# Minibinder design against a CdiA tRNA nuclease domain protein

The target is a tRNA nuclease CdiA C-terminal domain-containing protein from Bacteroidota.

Target sequence: MEYKDKCSLLSTDSKIKCEENKRKIIFNNSKRESVRKITVDGCQITDGVRCDYLIAHNKNEYFIELKGEDIKHAFEQLKNSINILGAKDCVKRICFVISSRSPLISAEIQNIRIQFKRKYKSDLIVKNNNFEVEL

Starting binder sequence: QEPPLDLEEKIDLLNAYQEAFQDNKQYFKDMPQDIKDQIQALKNSSGSSQTRQQMLQKIVKSVQHLQQDKQQAPQEEKDFLKFLLEKLSQ

The two are predicted to dock like this:
Amino acid sequence: MEYKDKCSLLSTDSKIKCEENKRKIIFNNSKRESVRKITVDGCQITDGVRCDYLIAHNKNEYFIELKGEDIKHAFEQLKNSINILGAKDCVKRICFVISSRSPLISAEIQNIRIQFKRKYKSDLIVKNNNFEVEL
Amino acid sequence: QEPPLDLEEKIDLLNAYQEAFQDNKQYFKDMPQDIKDQIQALKNSSGSSQTRQQMLQKIVKSVQHLQQDKQQAPQEEKDFLKFLLEKLSQ
């Protein structure tokens, strides 16, 4: 599926931010390379479950869900977004859940991380409130 | 239906556990330094598959000992250690 022009922003900013309420993830782009930010929720995907944002950079894909407390639903939103938008020639894929819930150590999260890697060829990172990624 | 973890998946799982303890310090005591050192040595290893498997077995034994000392820990931490050992021992 191709990105809709109205949902896609190409940027060379040194920081690319995805934020909702008090939850955010920042992609540090110190080399000021070309980075694409896709608004997925309410723009690229309008039907079915979907994540908030997709960051595309050098055939790398970063799917982002900014979630209150229902992290189980966030996993389904990410899976469906990969199925619709994931490129076949993707070199690296990472999914992020940035949640207001205090992250607990749980077997369920670790089972889901294994599933993401095996079935979706994606790492899965779950963080509380804020995270920064170096591109 | 799901196959056992291979060595690299087990190393990834150990990294995830170390990271989860670090992220949740307000709820759980940090992972013992000897276990952290063993994980780092395994990650840095360029040895044979047999040597790396032996390093993993030392980590498993250390985690088993840690589990025995965590009987009064929160249920989430105990469940986490149980899951880790099950996957590492496959």

Every structure here is predicted, and every verdict on binding is computed from those structures rather than measured.

## 1. P4T

What does P4T do in the binder's N-terminal loop? Predicted binding is reduced. Threonine keeps proline's backbone hydrogen bond to target R118, but binder F21 loses its packing against target I105. Proline restricts backbone motion, so its ring may help hold this loop in position.

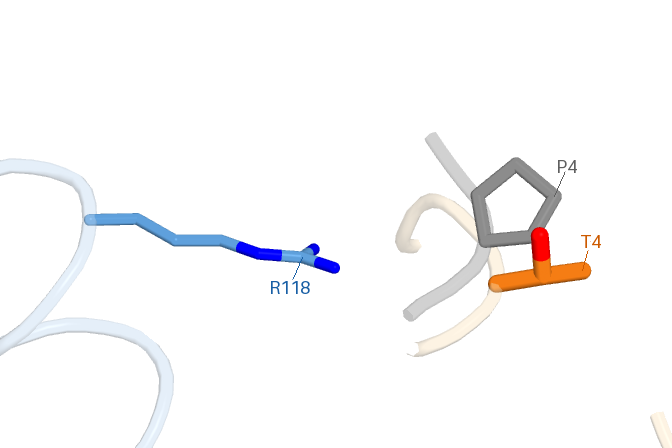
P4T beside target R118, with the old side chain in gray, the new one in orange and the target in blue. Here and below, any dashes link polar atoms that lie close in one sampled model; some don't hold up in repeat predictions, and the text doesn't count them.

## 2. F80R

How does the starting design respond to F80R in helix 4? The variant is far less likely to bind, by the model. Phenylalanine lies against target I105, S106 and Q110, whereas with arginine the binder cannot be placed reliably. This largely uncharged patch probably needs a nonpolar side chain to cover it.

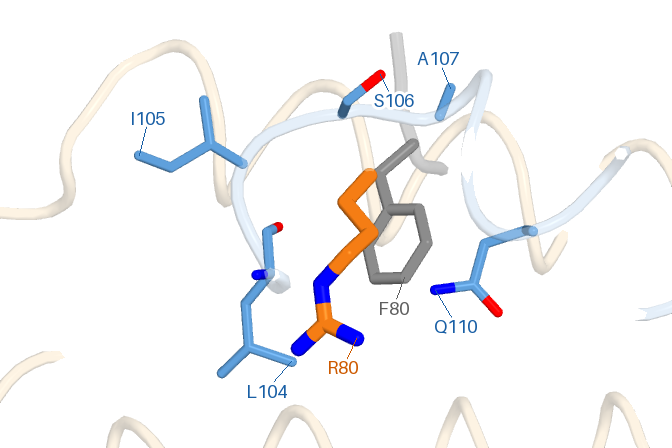
F80R with target L104, I105, S106, A107 and Q110.

## 3. P4L

What follows from P4L in the N-terminal loop? The modelled interface deteriorates. The backbone bond to target R118 again survives, so the contacts do not explain the decline. That both a polar and a nonpolar replacement fall short suggests that proline's rigidity matters.

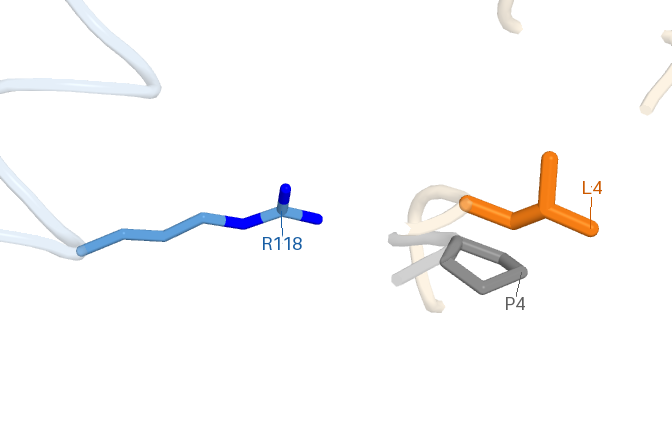
P4L near target R118.

## 4. A16W

What is the effect of A16W in helix 1? Predicted binding is improved, and this variant becomes the current lead. Alanine touches only target R113, while tryptophan spreads across R113, I114 and K117. Its broad ring plausibly suits both isoleucine and the long hydrocarbon stems of the basic residues. Salt bridges also appear from binder D12 to target K117 and from binder E19 to target R113.

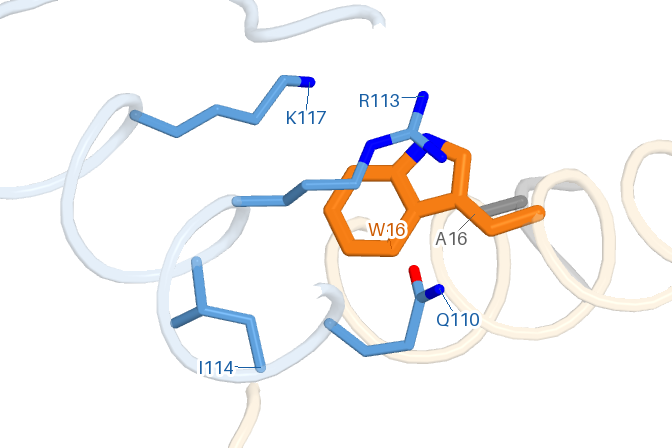
A16W with target Q110, R113, I114 and K117.

## 5. W16D

How does W16D at that same position compare with the current lead? The change is predicted to be harmful. Aspartate packs against target R113 and forms a salt bridge with it, but no longer reaches I114 or K117. The charge pairing apparently cannot make up for the surface the ring covered, so tryptophan stays.

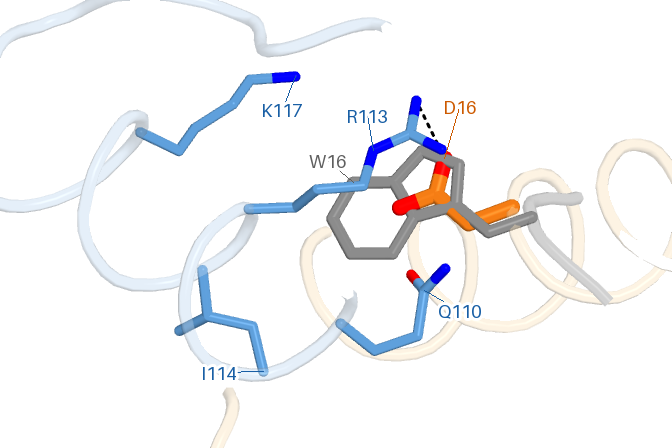
W16D with target Q110, R113, I114 and K117.

## 6. D6N

What happens when D6N removes a charge from the N-terminal loop? Predicted binding is essentially unchanged. Neither side chain makes lasting contact with the target, so the charge seems to matter little. The change is not kept.

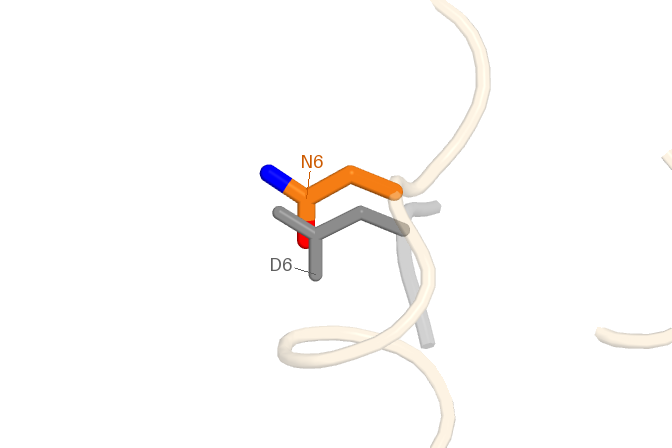
D6N, with no target residue close enough to be drawn.

## 7. F21L

Where does F21L in helix 1 leave the design? The modelled interface improves, making this the current lead, with W16 and L21. In this comparison neither phenylalanine nor leucine steadily touches the target. The gains are elsewhere: binder E9 packs against target I114, and binder F28 against target P103. The smaller side chain may let its neighbors settle differently, an indirect effect.

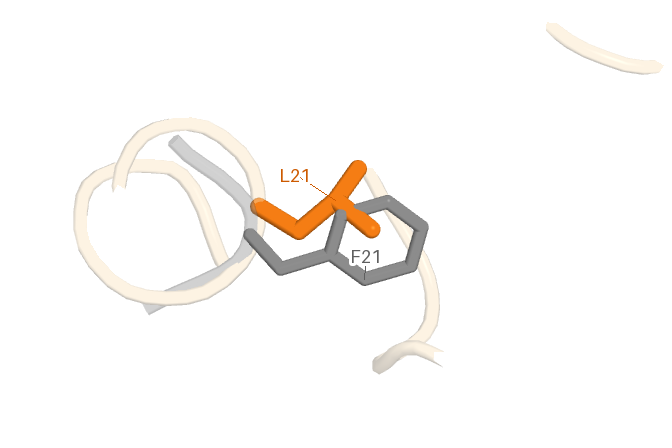
F21L, with no target residue near enough to show.

## 8. P3Y

How does P3Y near the N-terminus fare? It is less likely to bind than the current lead, by the model. The backbone bond to target R118 persists, but binder E9 and W16 both lose target I114, and binder D12 trades target K117 for R113. Binder N24 and Y27 gain contact with target L104. This proline, too, may help set the binder's position.

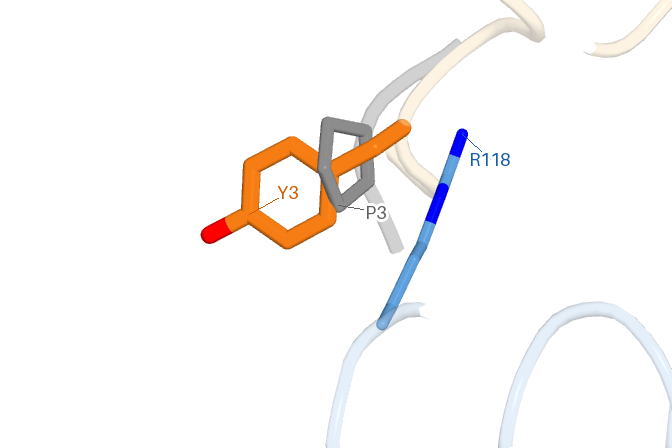
P3Y beside target R118.

## 9. W16F

What comes of exchanging one aromatic ring for another with W16F? Predicted binding is reduced. In the current lead, tryptophan covers target Q110, R113, I114 and K117, whereas phenylalanine rests against I105 and Q110. The salt bridge from binder E19 to target R113 is lost, and binder D12 switches from target K117 to R113. Being aromatic does not seem sufficient here, as the ring's reach and placement probably count too.

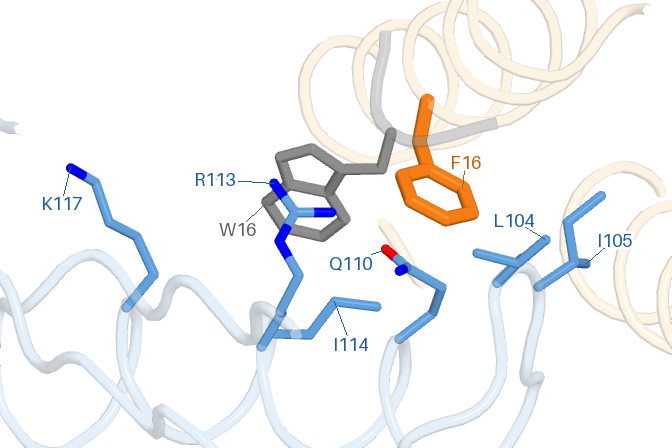
W16F with target L104, I105, Q110, R113, I114 and K117.

## 10. F83L and K87S

What do F83L and K87S do together in helix 4? The modelled interface deteriorates sharply. Leucine keeps phenylalanine's contacts with target A107 and Q110 but loses N111. Serine hydrogen-bonds to target Q110, where lysine only grazed N111. Over in helix 1, binder E9 and W16 lose target I114. The local differences look modest for so large a drop, and neither change can be blamed alone.

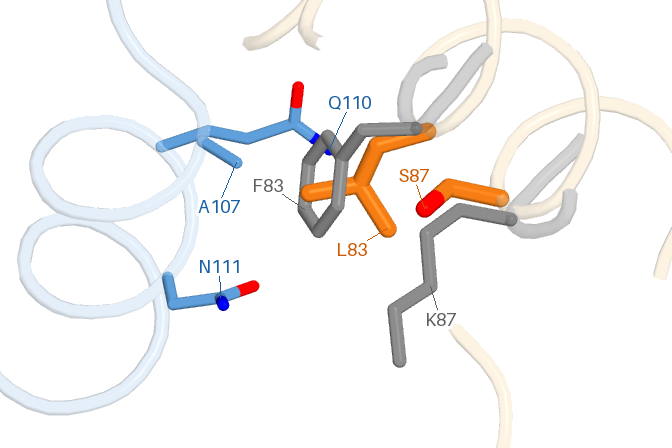
F83L and K87S with target A107, Q110 and N111.

## 11. L5P and W16D

What results from pairing L5P in the N-terminal loop with W16D in helix 1? Predicted binding is greatly reduced. Leucine packs against target I114, while proline merely brushes R118. Aspartate forms a hydrogen bond to target Q110 and a salt bridge to R113, but gives up I114 and K117. Binder E9 also leaves target I114, so uncovering that isoleucine is a plausible cause. W16D was unfavorable alone in an earlier lead, but the share due to L5P is not isolated.

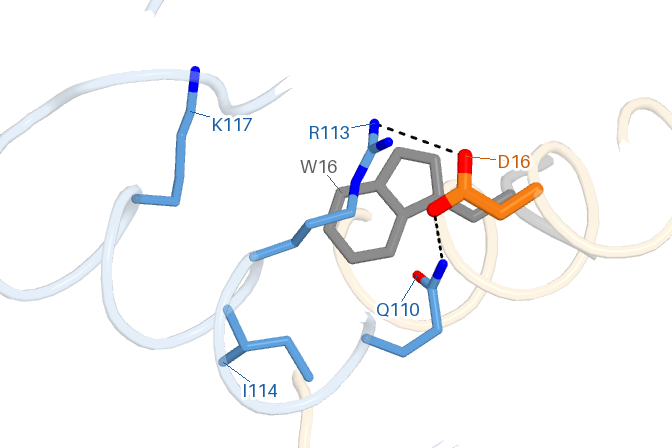
W16D with target Q110, R113, I114 and K117.

## 12. L13T and N24V

How does the current lead take L13T in helix 1 with N24V in the following loop? The pair is predicted to be very harmful. Leucine lightly touches target Q110, and threonine only skims I114. Asparagine packs against target P103 and hydrogen-bonds to the backbone of L104, whereas valine rests against I105 and has no side-chain group to make that bond. Losing the bond, losing leucine's bulk, or both could be responsible.

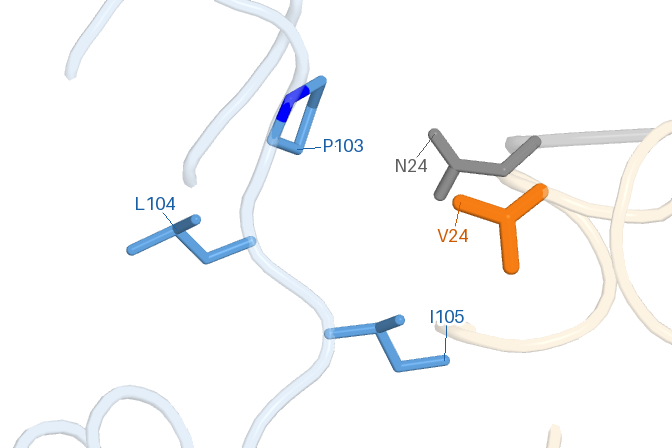
N24V with target P103, L104 and I105.

## 13. L13K

What does L13K do on its own? This variant is much less likely to bind, by the model. Lysine makes more contact than leucine, hydrogen-bonding to target Q110 and packing against Q110 and I114. However, it brings a positive charge close to target R113, and binder W16 loses its packing on that arginine. Repulsion and the cost of confining a charged group may outweigh the added contact.

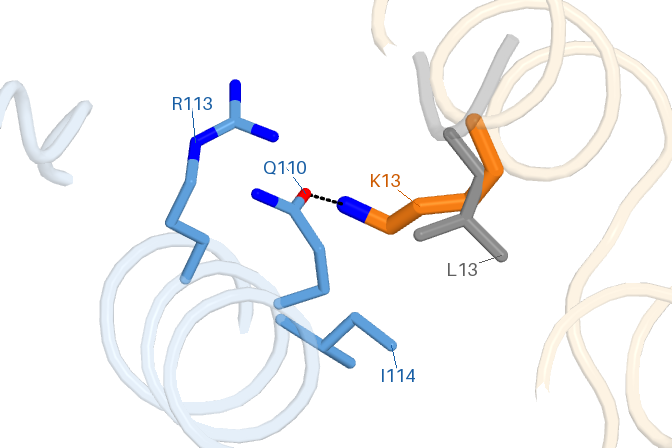
L13K with target Q110, R113 and I114.

## 14. K87R

How does K87R in helix 4 compare? The change is predicted to be harmless, though no real advance. Arginine hydrogen-bonds to target N111, which lysine hardly reaches, and binder P3 gains packing against target R118. An exposed hydrogen bond may add little because water offers similar partners. The current lead keeps lysine.

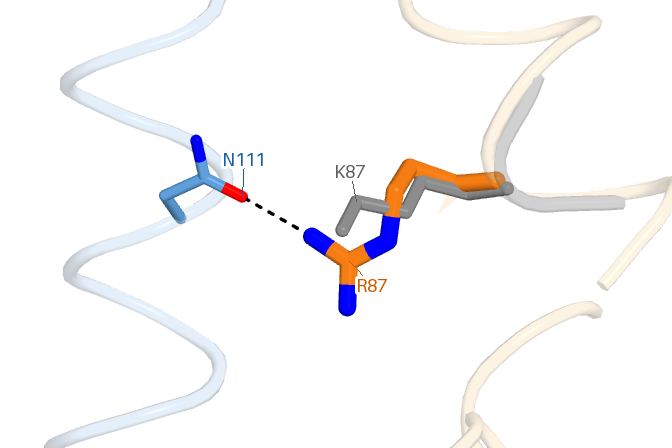
K87R next to target N111.

## 15. S62D

What is the consequence of S62D in helix 3? The modelled interface is about the same. Neither serine nor aspartate stays in touch with the target, which probably explains why the added charge makes little difference. Serine remains.

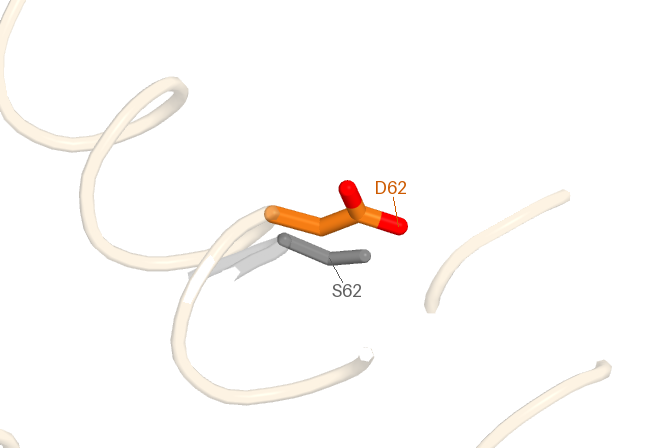
S62D, with no target residue close enough to appear.

## 16. F28L

What does F28L do in the loop after helix 1? Predicted binding holds roughly level. Phenylalanine touches target P103 and I105, while leucine keeps only I105, and binder Y27 also loses P103. A nonpolar contact with I105 may be enough here. The change is not adopted.

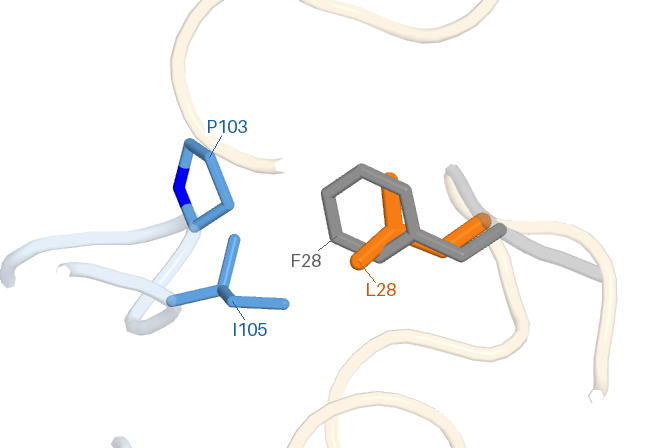
F28L with target P103 and I105.

## 17. Q26H

How does Q26H in the same loop turn out? By the model, the variant is about as likely to bind as the current lead, which stays in place. Glutamine only just reaches target S102, and histidine has no persistent partner. Binder E9 loses its packing against target I114, so that contact does not seem decisive by itself.

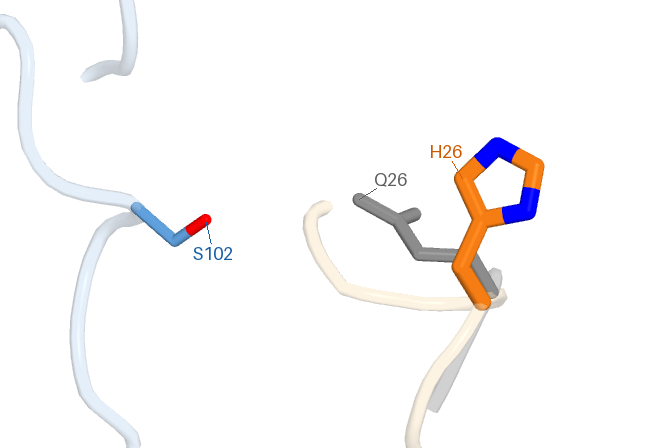
Q26H near target S102.

## 18. W16Y and F83A

What happens when W16Y in helix 1 is combined with F83A in helix 4? Predicted binding is improved, and the variant becomes the current lead. Tyrosine keeps tryptophan's contacts with target Q110 and R113, exchanges I114 and K117 for I109, and hydrogen-bonds to the backbone of L104 and S106. Alanine retains only target A107, giving up Q110 and N111. Binder E9 gains packing against target R118, and binder D12 moves its salt bridge from target K117 to R113.

Tyrosine's hydroxyl, which phenylalanine lacks, may anchor the ring, and alanine may let the helices settle closer. Neither change is tested alone, so the credit belongs to the pair.

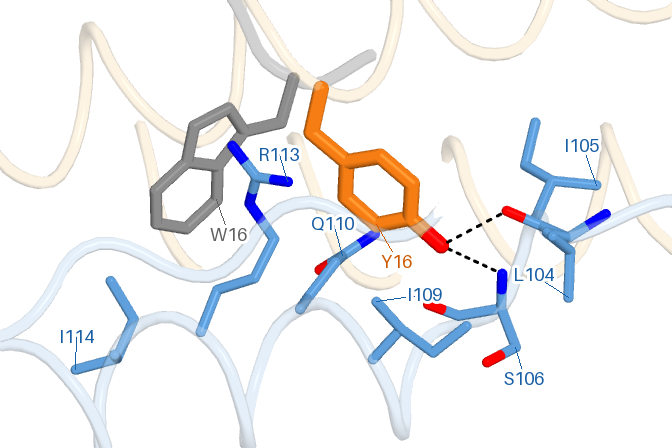
W16Y with target L104, I105, S106, I109, Q110, R113 and I114.

## 19. L13E

What does a negative charge from L13E do in helix 1? The modelled interface deteriorates markedly. Leucine now packs against target Q110 and I114, and glutamate exchanges both for a salt bridge to R113. Binder D12 loses its own bridge to that arginine, and binder E9 loses packing against target I114 and R118. With both lysine and glutamate faring badly, this position appears to need a nonpolar side chain.

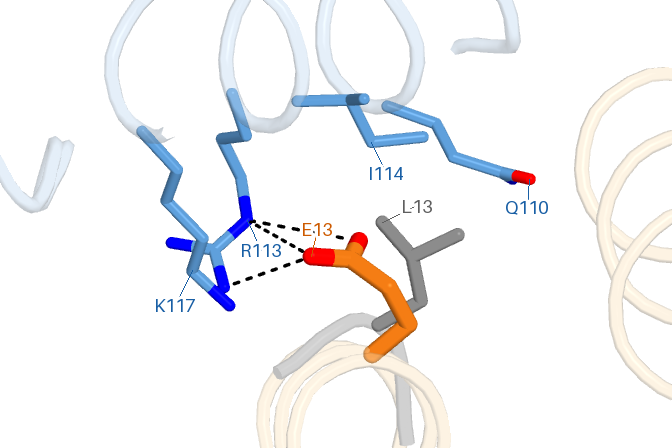
L13E with target Q110, R113, I114 and K117.

## What the predictions favor

The best design overall is variant 18, which differs from the start by A16Y, F21L and F83A. Its interface is confidently modelled, and it is predicted to be far more likely to bind than the starting design.

Final binder sequence: QEPPLDLEEKIDLLNYYQEALQDNKQYFKDMPQDIKDQIQALKNSSGSSQTRQQMLQKIVKSVQHLQQDKQQAPQEEKDFLKALLEKLSQ

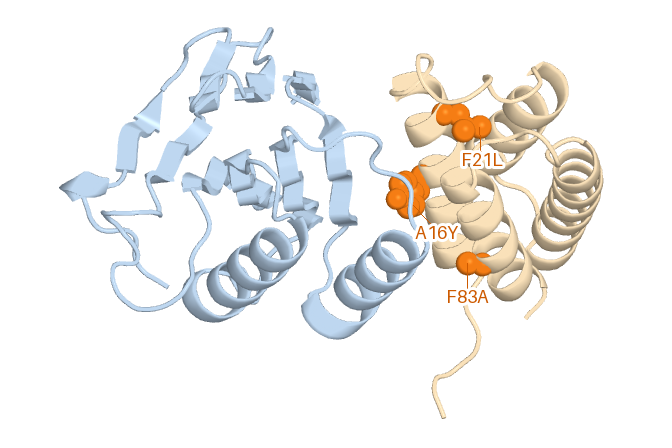
The final complex, with the target in pale blue, the binder in pale orange and the side chains that differ from the start as orange spheres.

The predictions favor nonpolar cover along the target surface from I105 to I114. Binder F80 lies on target I105, S106 and Q110, binder L13 on target Q110 and I114, and binder L5 on target I114. Position 16 favors a large ring with the right reach: tryptophan, or tyrosine bonding to the target backbone when paired with A83. Leucine is preferred to phenylalanine at position 21, apparently indirectly, and either serves at 28.

Around this core, the favored design keeps P3 and P4, whose backbones bond to target R118, and a polar N24 at the target loop around S102. Its acidic E9, D12, E19 and D23 pair with target R118, R113 and K127. Binder positions 6, 26, 62 and 87 tolerate the single changes tried.

The predictions argue against replacing either N-terminal proline, putting phenylalanine at 16, or placing the tested charged residues at 13, 16 or 80, even where the charge gains a salt bridge.